# Interface edits in a minibinder against a DUF4406 protein

A phenylalanine on a short helical turn marked the binding site on the target, a DUF4406 domain-containing protein from Mucilaginibacter. A 92-residue minibinder covered this ring and a neighbouring helix with its own helices 1 and 4. All structures and binding outcomes here were predicted by computer, not measured.

Target: MKQGVYISGKITGLPMQEVTDKFIKAEQYLYKAGFREIINPVFLDHSANKTEDHDQYMKTDIKSMMDCNTIYVLPCWKDSKGAKIELQLAIQLNFNIIWGD

Starting binder: SLVEEFIAVAVKIVALNKSNPGEFAKQRPALFREFERVAQRYVKAMRRVGPQRGRDALRALELIRMAGRAKTSRAMLRLTQEALQSVKKAAD

Each trial edited the parent, meaning the best binder up to that point, and only improvements were carried forward.

## 1. D92→T

The binder's terminal D92 grazed target R36. Once threonine was introduced, the design became a weaker predicted binder. T92 rested against R36, but losing a negative charge beside arginine probably outweighed that contact.

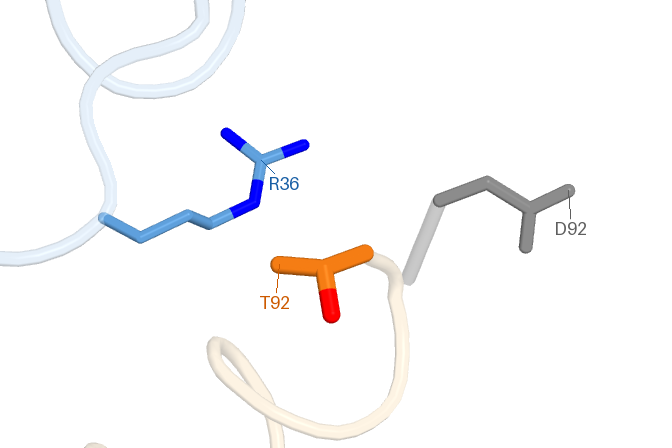
D92→T beside target R36, with the old side chain gray, the new one orange and the target residue blue. In every panel, a dashed line is a polar contact in that particular model; the discussion ignores those that don't recur across predictions.

## 2. Y42→F

Binder Y42, in helix 2, had no lasting contact with the target. Removing its hydroxyl boosted predicted binding, and the edit was kept. F42 also stayed off the interface, but binder E4 and A8 gained packing against target Q28 and I24, respectively, suggesting an indirect adjustment of helix 1.

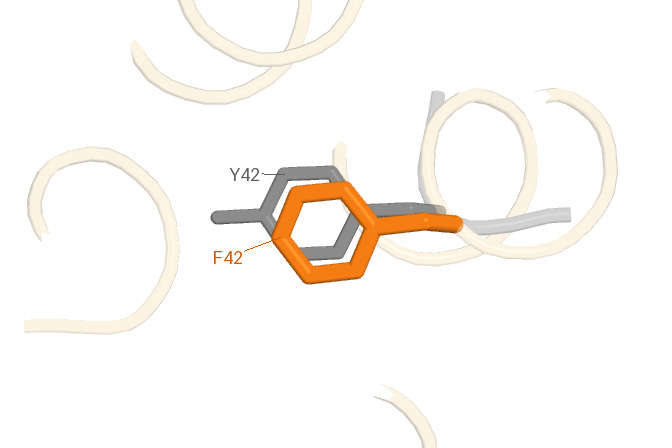
Y42→F, with no target residue near enough to draw.

## 3. I7→K/V11→F

In helix 1, I7 touched target E27, Q28 and Y31, while V11 touched target F23, I24, E27 and F43. Predicted affinity after the edits stood far below the parent's. No reliable binding arrangement emerged. Burying a charge or crowding in a ring could each have been responsible.

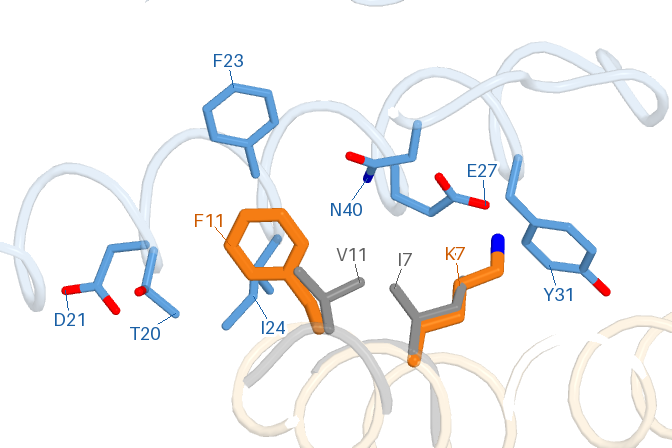
I7→K/V11→F laid onto the parent's pose, near target residues including I24, E27 and Y31.

## 4. A8→M

Binder A8, in helix 1, lay against target I24. Introducing methionine gave looser modelled binding. M8 still met only I24, so its longer, flexible chain may have been costly to accommodate without supplying a new partner.

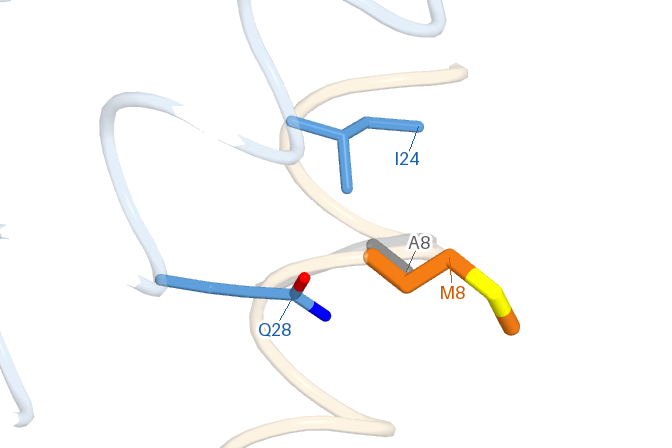
A8→M with target I24 and Q28.

## 5. Q81→F/L84→Y

Q81 and L84, in helix 4, both leaned on target F43. With two aromatic replacements, the binder ranked far below the parent in predicted binding. F81 stayed on F43, but Y84 met target I24 and E27 instead. The pose shifted, separating binder V3 and E4 from target Y31 and Q28, perhaps because of the added bulk.

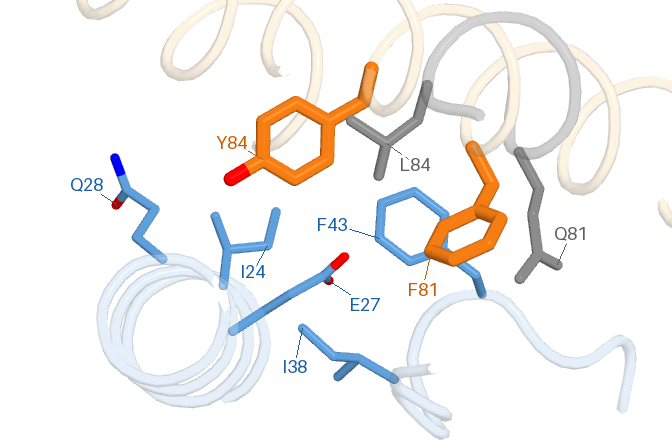
Q81→F/L84→Y with target I24, E27, Q28, I38 and F43.

## 6. E4→P/D92→S

E4, early in helix 1, touched target Q28 and formed a salt bridge with target K32; in this parent, D92 formed another with target R36. Relative to the parent, computed binding deteriorated. P4 retained the packing and a backbone hydrogen bond to Q28, while S92 only brushed R36. Losing both salt bridges was a plausible cause.

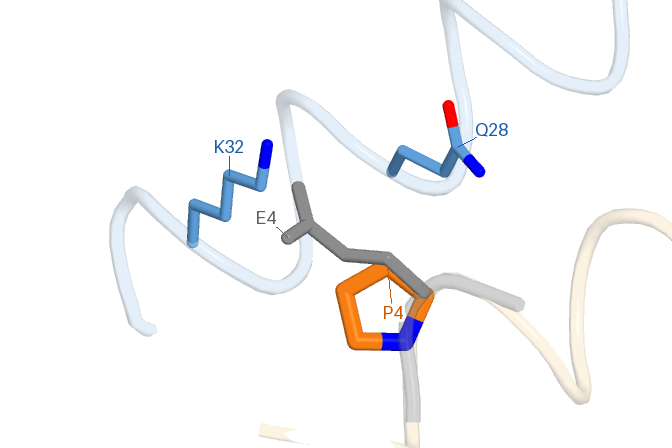
E4→P with target Q28 and K32.

## 7. Q81→E

Binder Q81 sat against target F43. Once its amide was replaced by a carboxylate, the design became a weaker binder in the prediction. E81 kept that contact, although binder T80 lost its own with F43. A negative charge was probably ill suited to this hydrophobic spot.

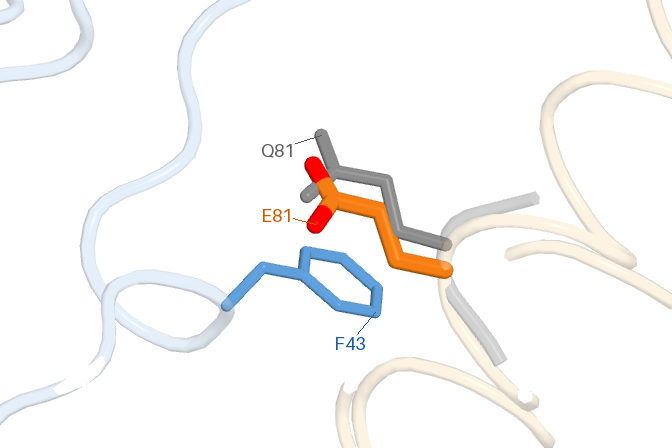
Q81→E with target F43.

## 8. I7→R/L77→D

Binder I7 lay across target E27, Q28 and Y31, and L77, in helix 4, skimmed target V42 through D45. The two edits sharply reduced predicted binding. The binder could not be placed with confidence. Both exchanged a hydrophobic side chain for a charged one, which may have been too costly to strip of water.

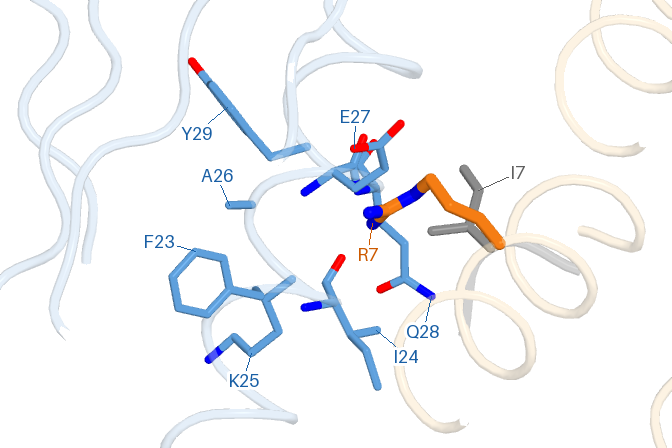
I7→R laid onto the parent's pose, with target F23 through Y29.

## 9. V14→L

V14, in helix 1, nestled against target V42 and F43. Computed affinity after this conservative edit stood far below that of the parent. L14 reached the same pair, but binder T80 lost F43. The fit may have been too snug for even one extra carbon.

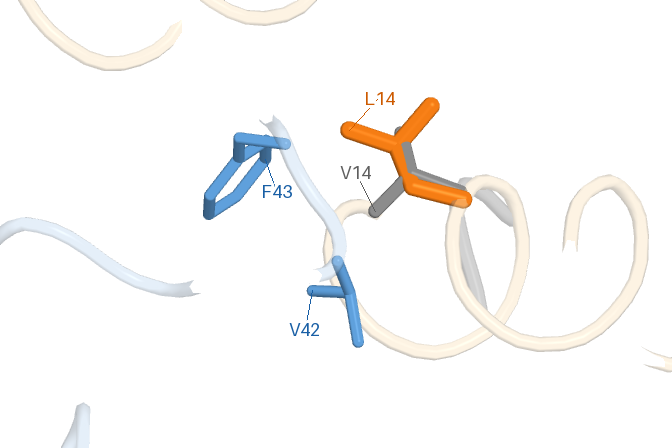
V14→L with target V42 and F43.

## 10. A75→E/K88→H

In helix 4, A75 had no regular target partner, while K88 formed a salt bridge with target E27 and touched target Y31. Introducing both edits gave tighter predicted binding, and the variant became the parent. E75 stayed clear of the target, and H88 met target Q28 and Y31. The pose shifted: binder V11 gained target T20 and D21, while binder V3 and E4 left Y31 and Q28. A ring beside Y31 may have favored this arrangement, though neither edit was tested alone.

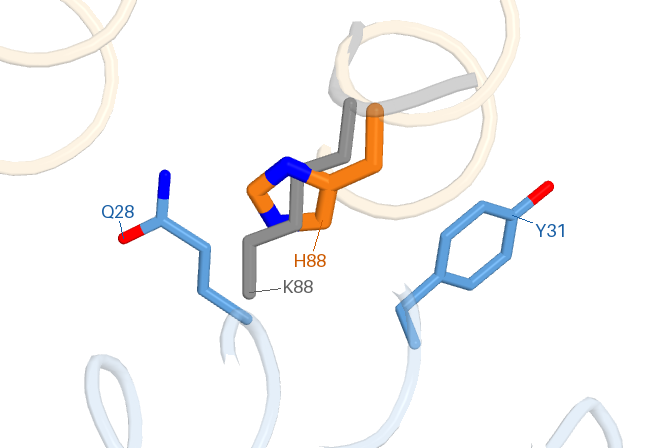
K88→H with target Q28 and Y31, the old binder laid onto the new pose.

## 11. V11→Y/L77→M

Binder V11 now contacted target Q17, T20 and D21, and L77 rested on target F43. With these edits, the binder ranked far below the parent in expected affinity. Y11 hydrogen-bonded to target E27 and N40, but M77 scarcely reached the target and binder K18 lost its packing on target V42. As in trial 3, a ring at position 11 may have been too large.

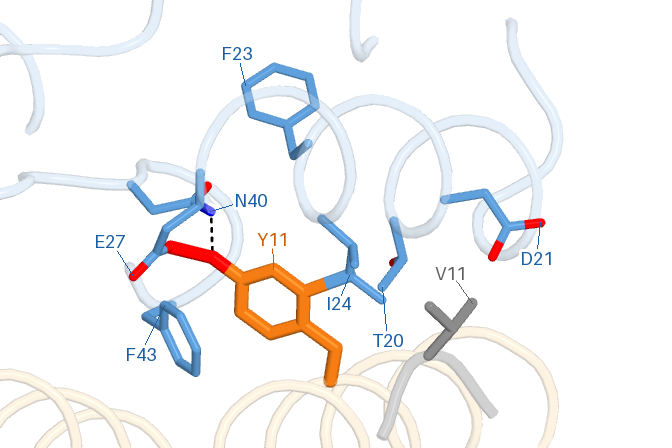
V11→Y with target residues including T20, I24, E27, N40 and F43.

## 12. A45→V/H88→Y

Binder A45, in helix 2, lay outside the interface, and H88 touched target Q28 and Y31. Relative to the parent, modelled binding improved, and both edits were retained. Y88 kept the same partners, V45 found none, and binder L84 left target F43. The larger ring may have covered Y31 better, or valine may have firmed up the fold; the contacts did not distinguish these.

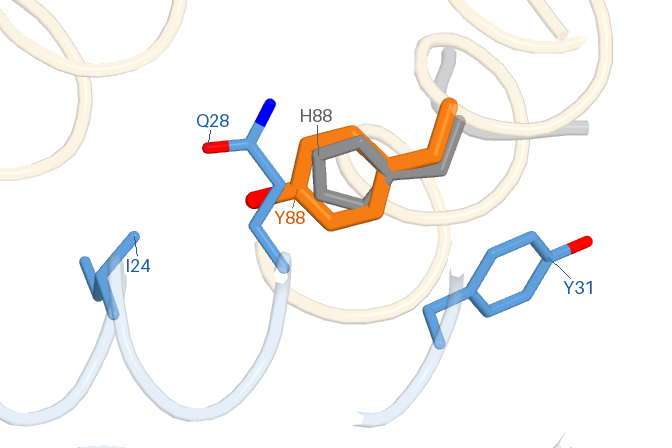
H88→Y with target I24, Q28 and Y31.

## 13. T80→I

T80, in helix 4, bordered target F43. Once isoleucine was introduced, predicted binding was neither appreciably tighter nor weaker, so the parent stayed. I80 held F43 and binder L84 regained it, suggesting that either β-branched residue served here.

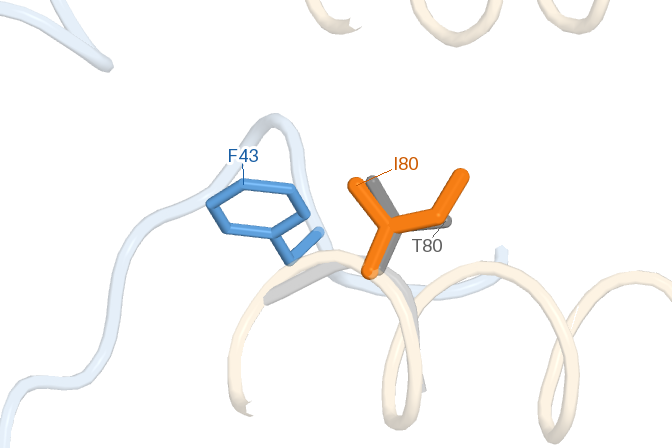
T80→I with target F43.

## 14. Q85→L

Q85, in helix 4, hydrogen-bonded to target E27 and touched target Y31. Leucine left expected binding essentially unaltered and was not adopted. L85 lay against E27, and binder K89 lost Y31. The hydrogen bond may have added little, or the new packing compensated.

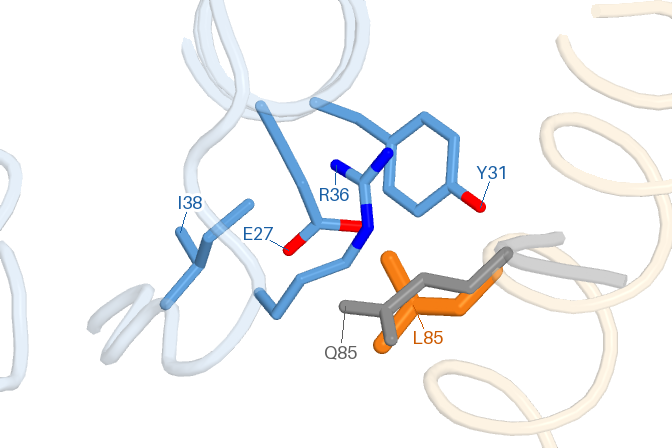
Q85→L with target E27, Y31, R36 and I38.

## 15. K12→Q/L77→H

K12, in helix 1, hardly reached target Q17, while binder L77 touched target F43. Predicted affinity after the edits stood below the parent's. Q12 hydrogen-bonded to Q17, but H77 lost steady contact, and a shift in pose took binder V11 off target T20 and D21. Reduced hydrophobic cover on F43 possibly outweighed the new bond.

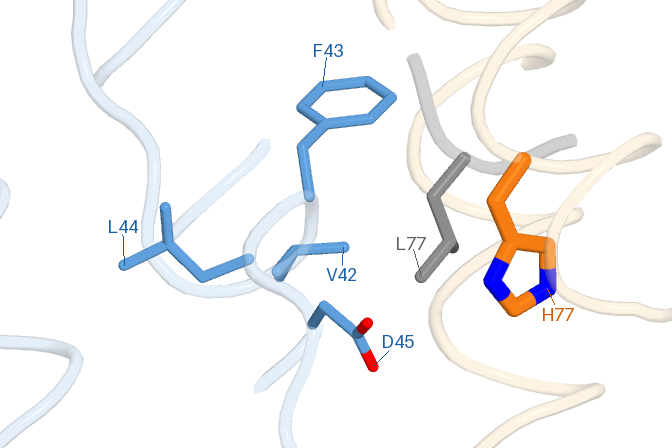
L77→H with target V42, F43, L44 and D45.

## 16. A10→V/Q81→V

A10, in helix 1, lightly touched target I24. Binder Q81 contacted target F43 and hydrogen-bonded to target E27 and the I38 backbone. Introducing two valines gave looser computed binding. V10 reached I24 and F43, whereas V81 kept only F43. The added packing probably failed to repay the lost hydrogen bonds.

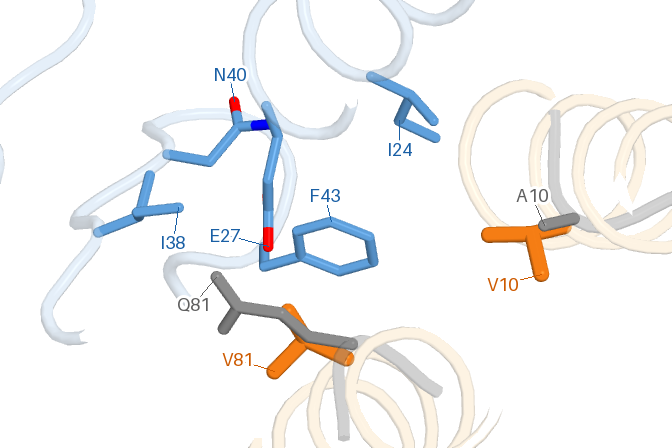
A10→V/Q81→V with target I24, E27, I38, N40 and F43.

## Final design and target preferences

The best design came from trial 12. It differed from the start by Y42→F/A45→V/A75→E/K88→Y and was predicted to bind far better, with a confidently modelled interface.

Final binder: SLVEEFIAVAVKIVALNKSNPGEFAKQRPALFREFERVAQRFVKVMRRVGPQRGRDALRALELIRMAGRAKTSREMLRLTQEALQSVYKAAD

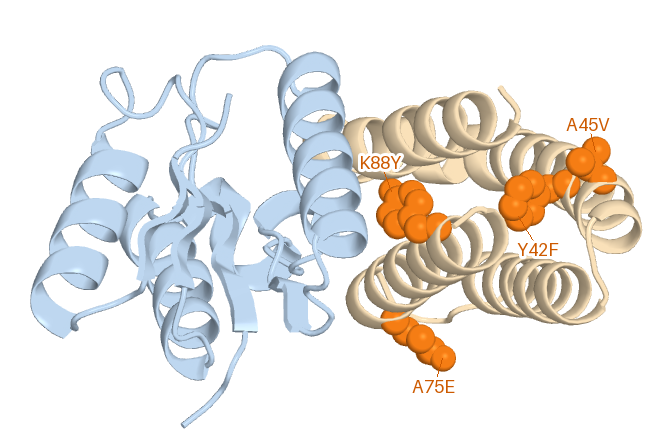
The final complex, with the target pale blue, the binder pale orange and side chains that differ from the start as orange spheres.

The predictions favored surrounding target F43 with modest, uncharged side chains: valine at binder position 14, leucine at 77, threonine or isoleucine at 80, and glutamine at 81, whose amide also bonded to target E27 and I38. Along the target's longer helix, they favored aliphatic binder residues at 7, 11 and 84, and the best designs placed a ring at 88 against target Q28 and Y31. Binder K18, never edited, hydrogen-bonded to target H46 and the L44 backbone.

The predictions disfavored enlarging binder A8 or V14, placing an acid at 81, or removing the acid at 92. Paired edits also argued, less directly, against positive charge at 7, rings at 11, 81 and 84, and replacing L77.